# Shaping a nanobody against a Thoeris anti-defense 2-like protein

The starting design is a nanobody that sets all three of its binding loops, CDR1 to CDR3, against a Thoeris anti-defense 2-like domain-containing protein from Streptomyces. Every structure and every effect on binding here is computed rather than measured.

Target: MDFTAALRLLRGGHRLARRSWIQPGKYVYLEPAALCTSPEGTERTLVAHLRFVTADGTVQVGVQPSHAGLLADDWYDVDAEPPGGLAPGPGV

Starting nanobody: EVQLVESGGGLVKPGGSLRLSCAASGFEFEYSPMAWFRQAPGKEREFVSKIKYLDRVEYADSVKGRFTISRDNAKNSLYLQMNSLRAEDTAVYYCAREMFASGRWVYIWGQGTLVTVSS

In silico complex, binder last:
């Protein structure tokens, strides 16, 4: 799928990756906004952001897709059928 | 802010039918996995049904053939059609959104709607 479709699934709470990422275990997900309280009791908002899980299990916070990633069409959902638009029908 | 509001619960006779609705707001409803769970008095919350992206559906064995999950993406609404109701279906029914957050799969819950199946 292209990045436009991938972004819709990211907003849906899915984990996305690119087929060009040869190493397994890499994916991106959207961390939703959350409320937190400072030690002084002030309420603050942690804004929504993308996180990238690297092949070694490191989580990079507040990432942006590269120029190549924004223009890519090899995005797929890591928890669903293989990317390329050949998802099976409902109920399978 | 994510909100899930269930409705359509009530008292129904065994063998009867009921349709639950869940109004959703504050997220990408069409692309989000949605589920129904239920909790009977003194029991743990149990899975009833899930609808995934591309309308892939799953059911608990106890409700297969009797319950149908569906959604209307234009109305941001999730539905559960419950037929051939039994006393064992008496529970509070919860609408839920499934999402990956903070390194794990989590559920965001609605307030629940009571279904009572009694003669």
């Amino acid at each position: 799928m292209d990045f436009t479709a991938a972004l819709r699934l990211l907003r849906g709470g899915h984990r996305l990756a690119r087929r060009s990422w040869i190493q397994p275990g890499k994916y991106v997900y959207l961390e939703p906004a959350a409320l937190c309280t400072s030690p002084e009791g002030t309420e603050r908002t942690l804004v929504a952001h993308l996180r990238f899980v690297t092949a070694d299990g490191t989580v990079q916070v507040g990432v942006q897709p590269s120029h190549a990633g924004l223009l890519a069409d090899d995005w797929y959902d890591v928890d669903a059928e293989p990317p390329g638009g050949l998802a099976p029908g409902p109920g399978v | 802010e994510v909100q899930l509001v269930e409705s359509g619960g009530g008292l129904v006779k065994p063998g009867g039918s009921l349709r639950l609705s869940c109004a959703a707001s504050g997220f990408e409803f069409e692309y989000s996995p949605m589920a129904w769970f239920r909790q009977a008095p003194g029991k743990e919350r149990e899975f009833v049904s899930k609808i995934k992206y591309l309308d892939r559906v799953e059911y608990a064995d106890s409700v297969k053939g009797r319950f149908t999950i569906s959604r209307d993406n234009a109305k941001n609404s999730l539905y559960l059609q419950m037929n051939s109701l039994r006393a064992e279906d008496t529970a509070v029914y919860y609408c839920a959104r499934e999402m990956f957050a903070s390194g794990r799969w989590v559920y965001i819950w609605g307030q629940g709607t009571l279904v009572t199946v009694s003669s």

Numbering is sequential along each chain, not by an antibody scheme. Residues belong to the nanobody unless marked as the target's.

In CDR1, E28 rests against target R11, Y31 against target R8 and L9, and P33 against target H14, which also hydrogen-bonds with Y31's backbone. CDR2 contributes Y53, on target L9. In CDR3, R97 hydrogen-bonds to the backbone of target R11, while F100 pairs backbones with target G13 and nestles among target R15, Y27 and Y29. M99 and A101 meet target P32, S102 hydrogen-bonds to target E31, and W105 lies on target D79.

Each candidate mutates the template, meaning the best design so far.

## 1. E58Y

E58, in CDR2, has no lasting contact with the target. Tyrosine here is predicted to be helpful, and the candidate becomes the template. The pose shifts, Y58 settles on target L86, and Y53 gains a hydrogen bond to target D77. An aromatic ring probably suits that leucine better than a charged group does.

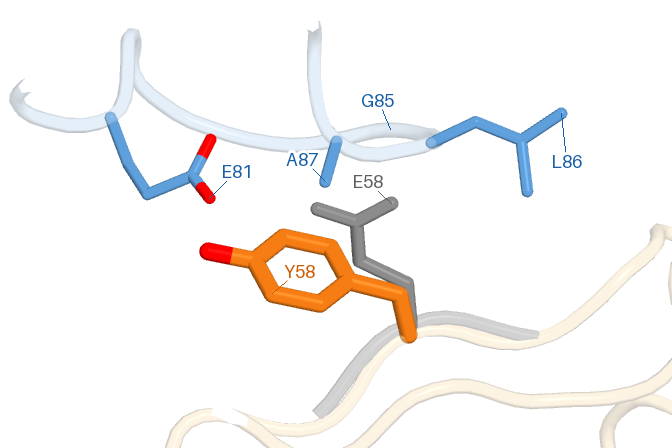
E58Y near target G85 and L86, with the old side chain gray (overlaid on the new pose), the new one orange and target residues blue. Here and below, any dashes link polar atoms that lie close in one sampled model; the text follows the consensus of the predictions, so the two can differ.

## 2. Y53L and S102D

Y53 touches target L9 and H14 and hydrogen-bonds to target D77, while S102 bonds to target E31. The pair of mutations is predicted to be very harmful, and no reliable pose emerges. Leucine lacks tyrosine's hydroxyl, and aspartate could repel target E31; either may be responsible.

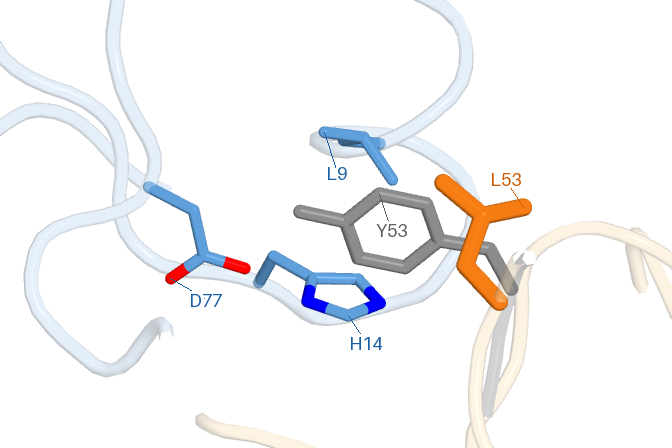
Y53L beside target L9, H14 and D77.

## 3. Y31F and K52R

Y31 lies along target R8 and L9, and K52 only grazes target H14 and D79. Together the mutations are predicted to be advantageous, and both are kept.

F31 preserves the old contacts, while R52 hydrogen-bonds to target H14 and forms a salt bridge with target D77. Elsewhere, F37, F47 and R56 reach target P90, G91 and A80 respectively, though E28 lets go of target R11, and Y53 of target H14 and D77. Arginine's longer reach is a plausible explanation, but this candidate cannot separate the two mutations.

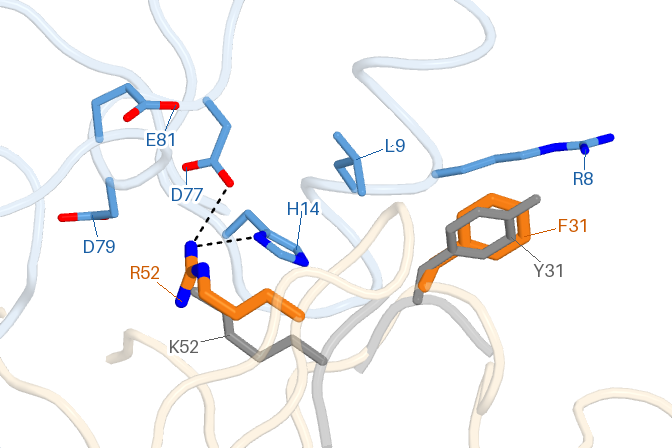
Y31F and K52R with target R8, L9, H14 and D77.

## 4. W105E and Y107D

These CDR3 aromatics cover the target's loops, W105 on target D79 and P88, and Y107 on target P90. Making both acidic is predicted to be severely damaging. The pose becomes uncertain, perhaps because ring-on-proline packing is lost and negative charge arrives beside target D79.

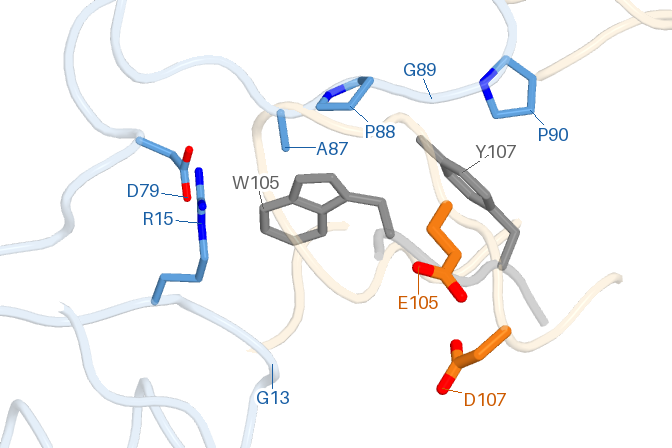
W105E and Y107D overlaid on the template's pose, near target D79, P88 and P90.

## 5. E98H

E98, in CDR3, just brushes target G12. Histidine is predicted to be helpful and joins the template. H98 lies against target G89, where the absence of a side chain may let a flat ring approach the backbone. E28 and Y53 recover their lost contacts, while F37 and F47 leave target P90 and G91, and R52 loses its bond to target H14.

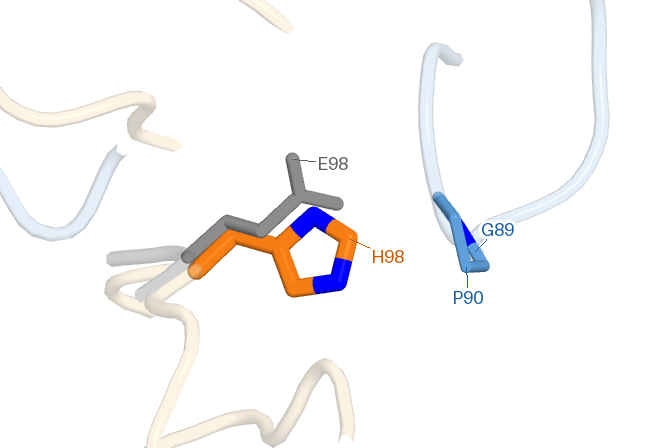
E98H with target G89 and P90.

## 6. F31Y

F31 sits on the helix carrying target R8 and L9. Restoring tyrosine is predicted to be harmless, with no real gain, so F31 stays. The tyrosine adds a hydrogen bond to target R8, but the ring seems to matter more. In hindsight, this suggests K52R drove candidate 3.

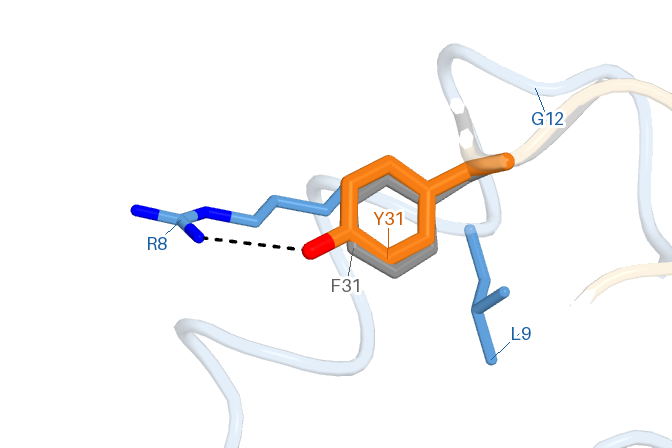
F31Y beside target R8, L9 and G12.

## 7. F31S and A101V

F31 covers target R8 and L9, and A101 touches target P32. This combination is predicted to be very harmful. Both new residues keep those partners, and S31 even bonds to the backbone of target R8, but M99 slips off target P32. Serine may bury too little surface, or valine may crowd M99.

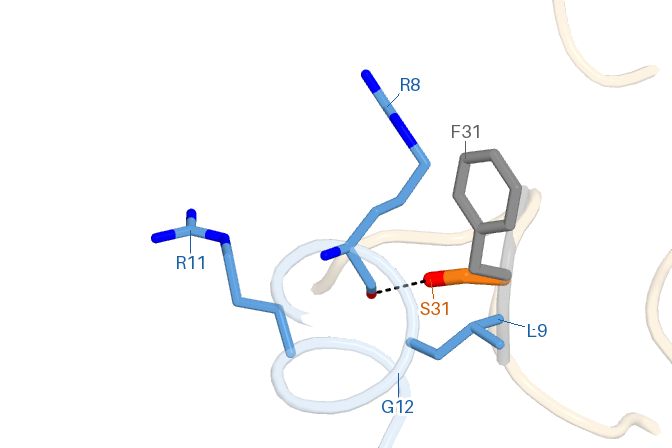
F31S near target R8, L9 and R11.

## 8. E28A and Y58E

E28 leans on target R11, and Y58 now lies over target G84 and G85. Changing both is predicted to be highly damaging, leaving no convincing pose. The cause could be the loss of an acid near arginine, of a ring against the glycine-rich loop, or of both.

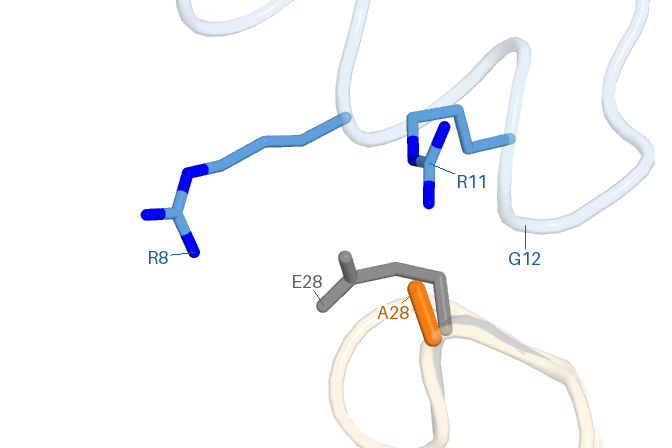
E28A overlaid on the template's pose, near target R8 and R11.

## 9. R97S

R97 hydrogen-bonds to the backbone of target R11. This single mutation is predicted to be very harmful, and the nanobody can no longer be placed with confidence. Serine is probably too short to make that bond, and arginine may also support the shape of CDR3.

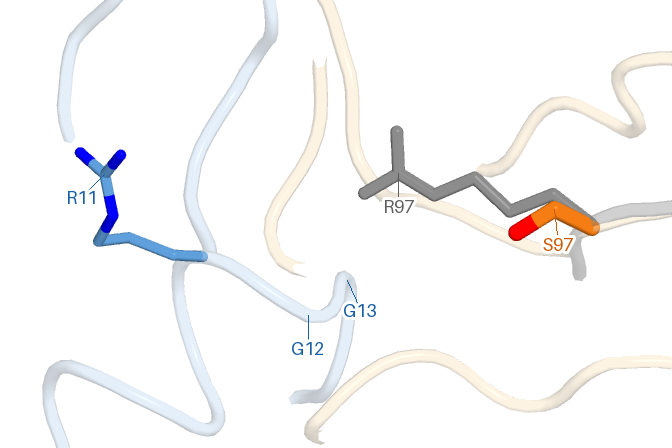
R97S overlaid on the template's pose, near target R11, G12 and G13.

## 10. S102G

S102 hydrogen-bonds to target E31 through both backbone and side chain. Glycine is predicted to be tolerated, about level with the template, which keeps serine. The backbone bond survives, so the hydroxyl appears dispensable.

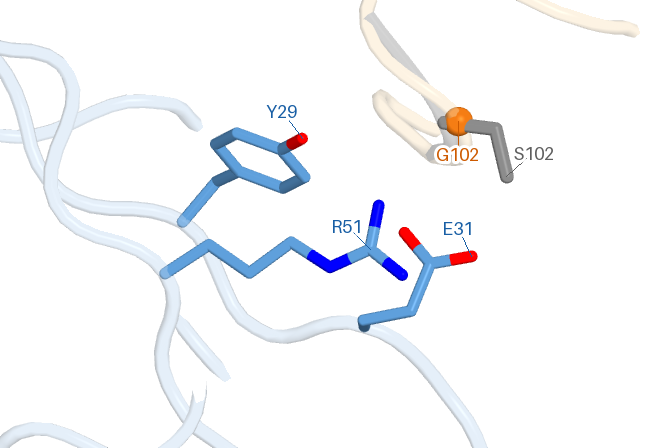
S102G with target Y29, E31 and R51.

## 11. K50S

K50, in CDR2, has no consistent partner on the target. Shortening it to serine is predicted to be harmful. S50 has no partner either, so the contacts do not explain the result.

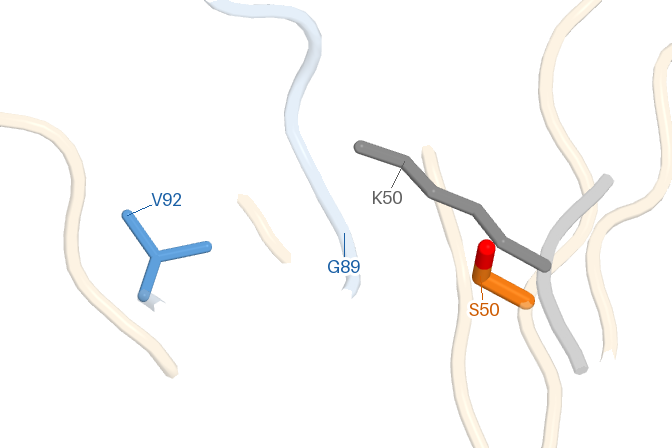
K50S with target G89 and V92.

## 12. H98A

H98 rests on target G89. Trimming it to alanine is predicted to be damaging. A98 merely skims target G12, as the original glutamate did, which supports the idea that histidine's contact is useful.

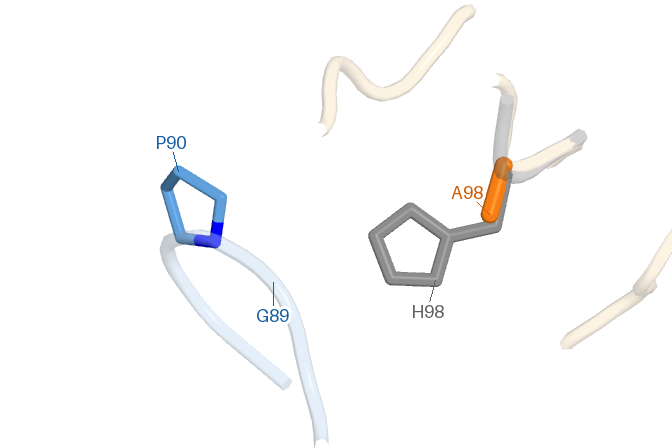
H98A with target G89 and P90.

## 13. G103W and W105V

G103 lightly touches target Y29, while W105 hydrogen-bonds to target D79 and presses on both it and target P90. The double mutation is predicted to be severely harmful, with no dependable pose. Valine cannot replace tryptophan's broad ring or hydrogen bond, and bulk at position 103 may distort the loop.

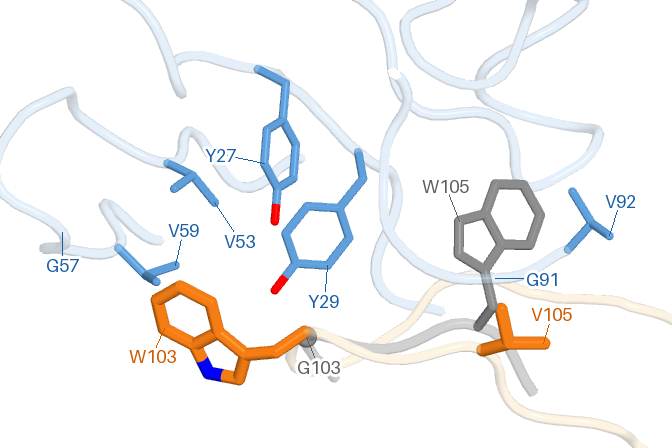
G103W and W105V with target Y27, Y29, G91 and V92.

## 14. E30R and S102Q

E30, in CDR1, makes glancing contact with target R8, and S102 bonds to target E31. These mutations are predicted to be very damaging, and the pose is left in doubt. Arginine might repel target R8, or glutamine might be too large for its site.

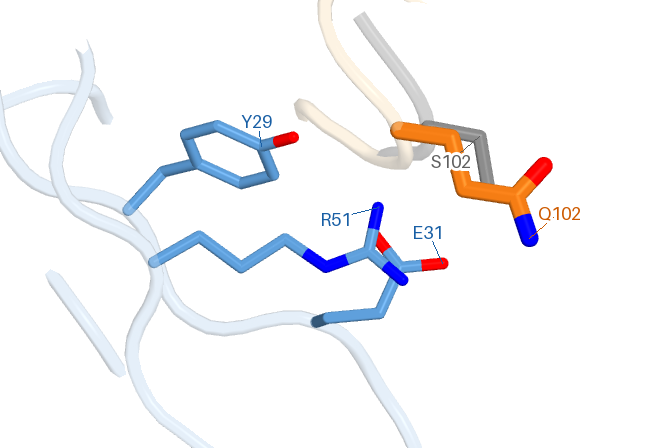
S102Q overlaid on the template's pose, near target Y29, E31 and R51.

## 15. A101E

A101 tucks against target P32. Glutamate here is predicted to be strongly harmful, and no trustworthy pose remains. A larger, charged side chain probably fits poorly against proline, especially with the acidic target E31 next door.

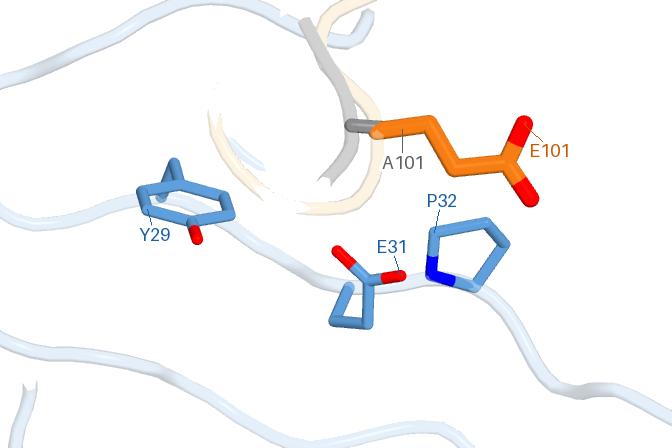
A101E overlaid on the template's pose, near target E31 and P32.

## 16. E30R and H98W

E30 grazes target R8, and H98 lies on target G89. The pairing is predicted to be highly damaging. R30 finds no stable contact, W98 only brushes target G12, and W105 stops packing against target D79. Tryptophan may be too bulky here, but the charge reversal at position 30 could also be responsible.

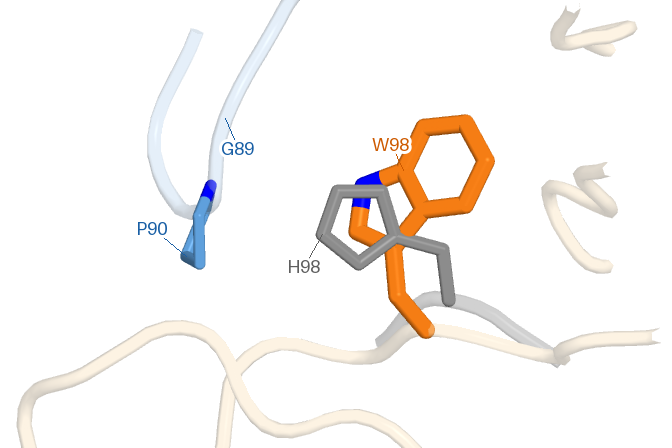
H98W with target G89 and P90.

## The final design

Candidate 5 is the best overall, carrying Y31F, K52R, E58Y and E98H. It is predicted to bind far better than the starting design, though its modelled interface is only moderately confident.

Final nanobody: EVQLVESGGGLVKPGGSLRLSCAASGFEFEFSPMAWFRQAPGKEREFVSKIRYLDRVYYADSVKGRFTISRDNAKNSLYLQMNSLRAEDTAVYYCARHMFASGRWVYIWGQGTLVTVSS

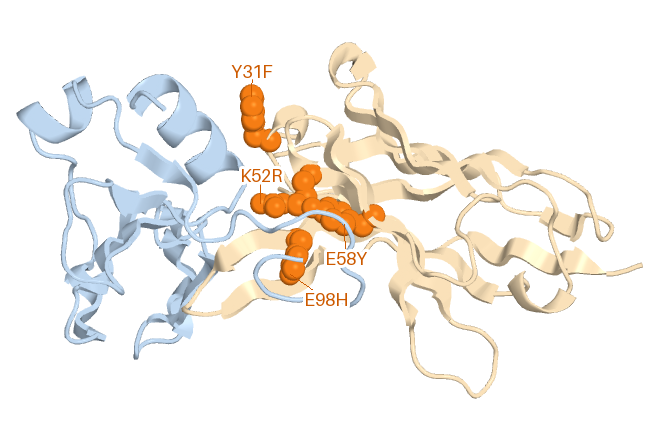
The final complex, with the target pale blue, the nanobody pale orange and the mutated side chains as orange spheres.

## What this target wants

Around the target's R8 to H14 stretch, the predictions favor an aromatic ring at position 31, either phenylalanine or tyrosine, and arginine at 97. At target D77 they favor R52's positive charge, with Y53 as a hydrogen-bonding neighbor. The target's glycine- and proline-rich tail appears to suit rings: Y58 and H98 have support from single mutations, W105 and Y107 only from paired ones.

F100 sits among target R15, Y27 and Y29 but is never varied. Beside it, the predictions favor small residues: alanine at 101, and serine or glycine at 102.

They argue against an acid at 101 and against shortening R97, H98 or even K50, which has no steady contact. With less certainty, because the mutations come in pairs, they also discourage acids at 102, 105 and 107, arginine at 30, and extra bulk at 98 and 101 to 103.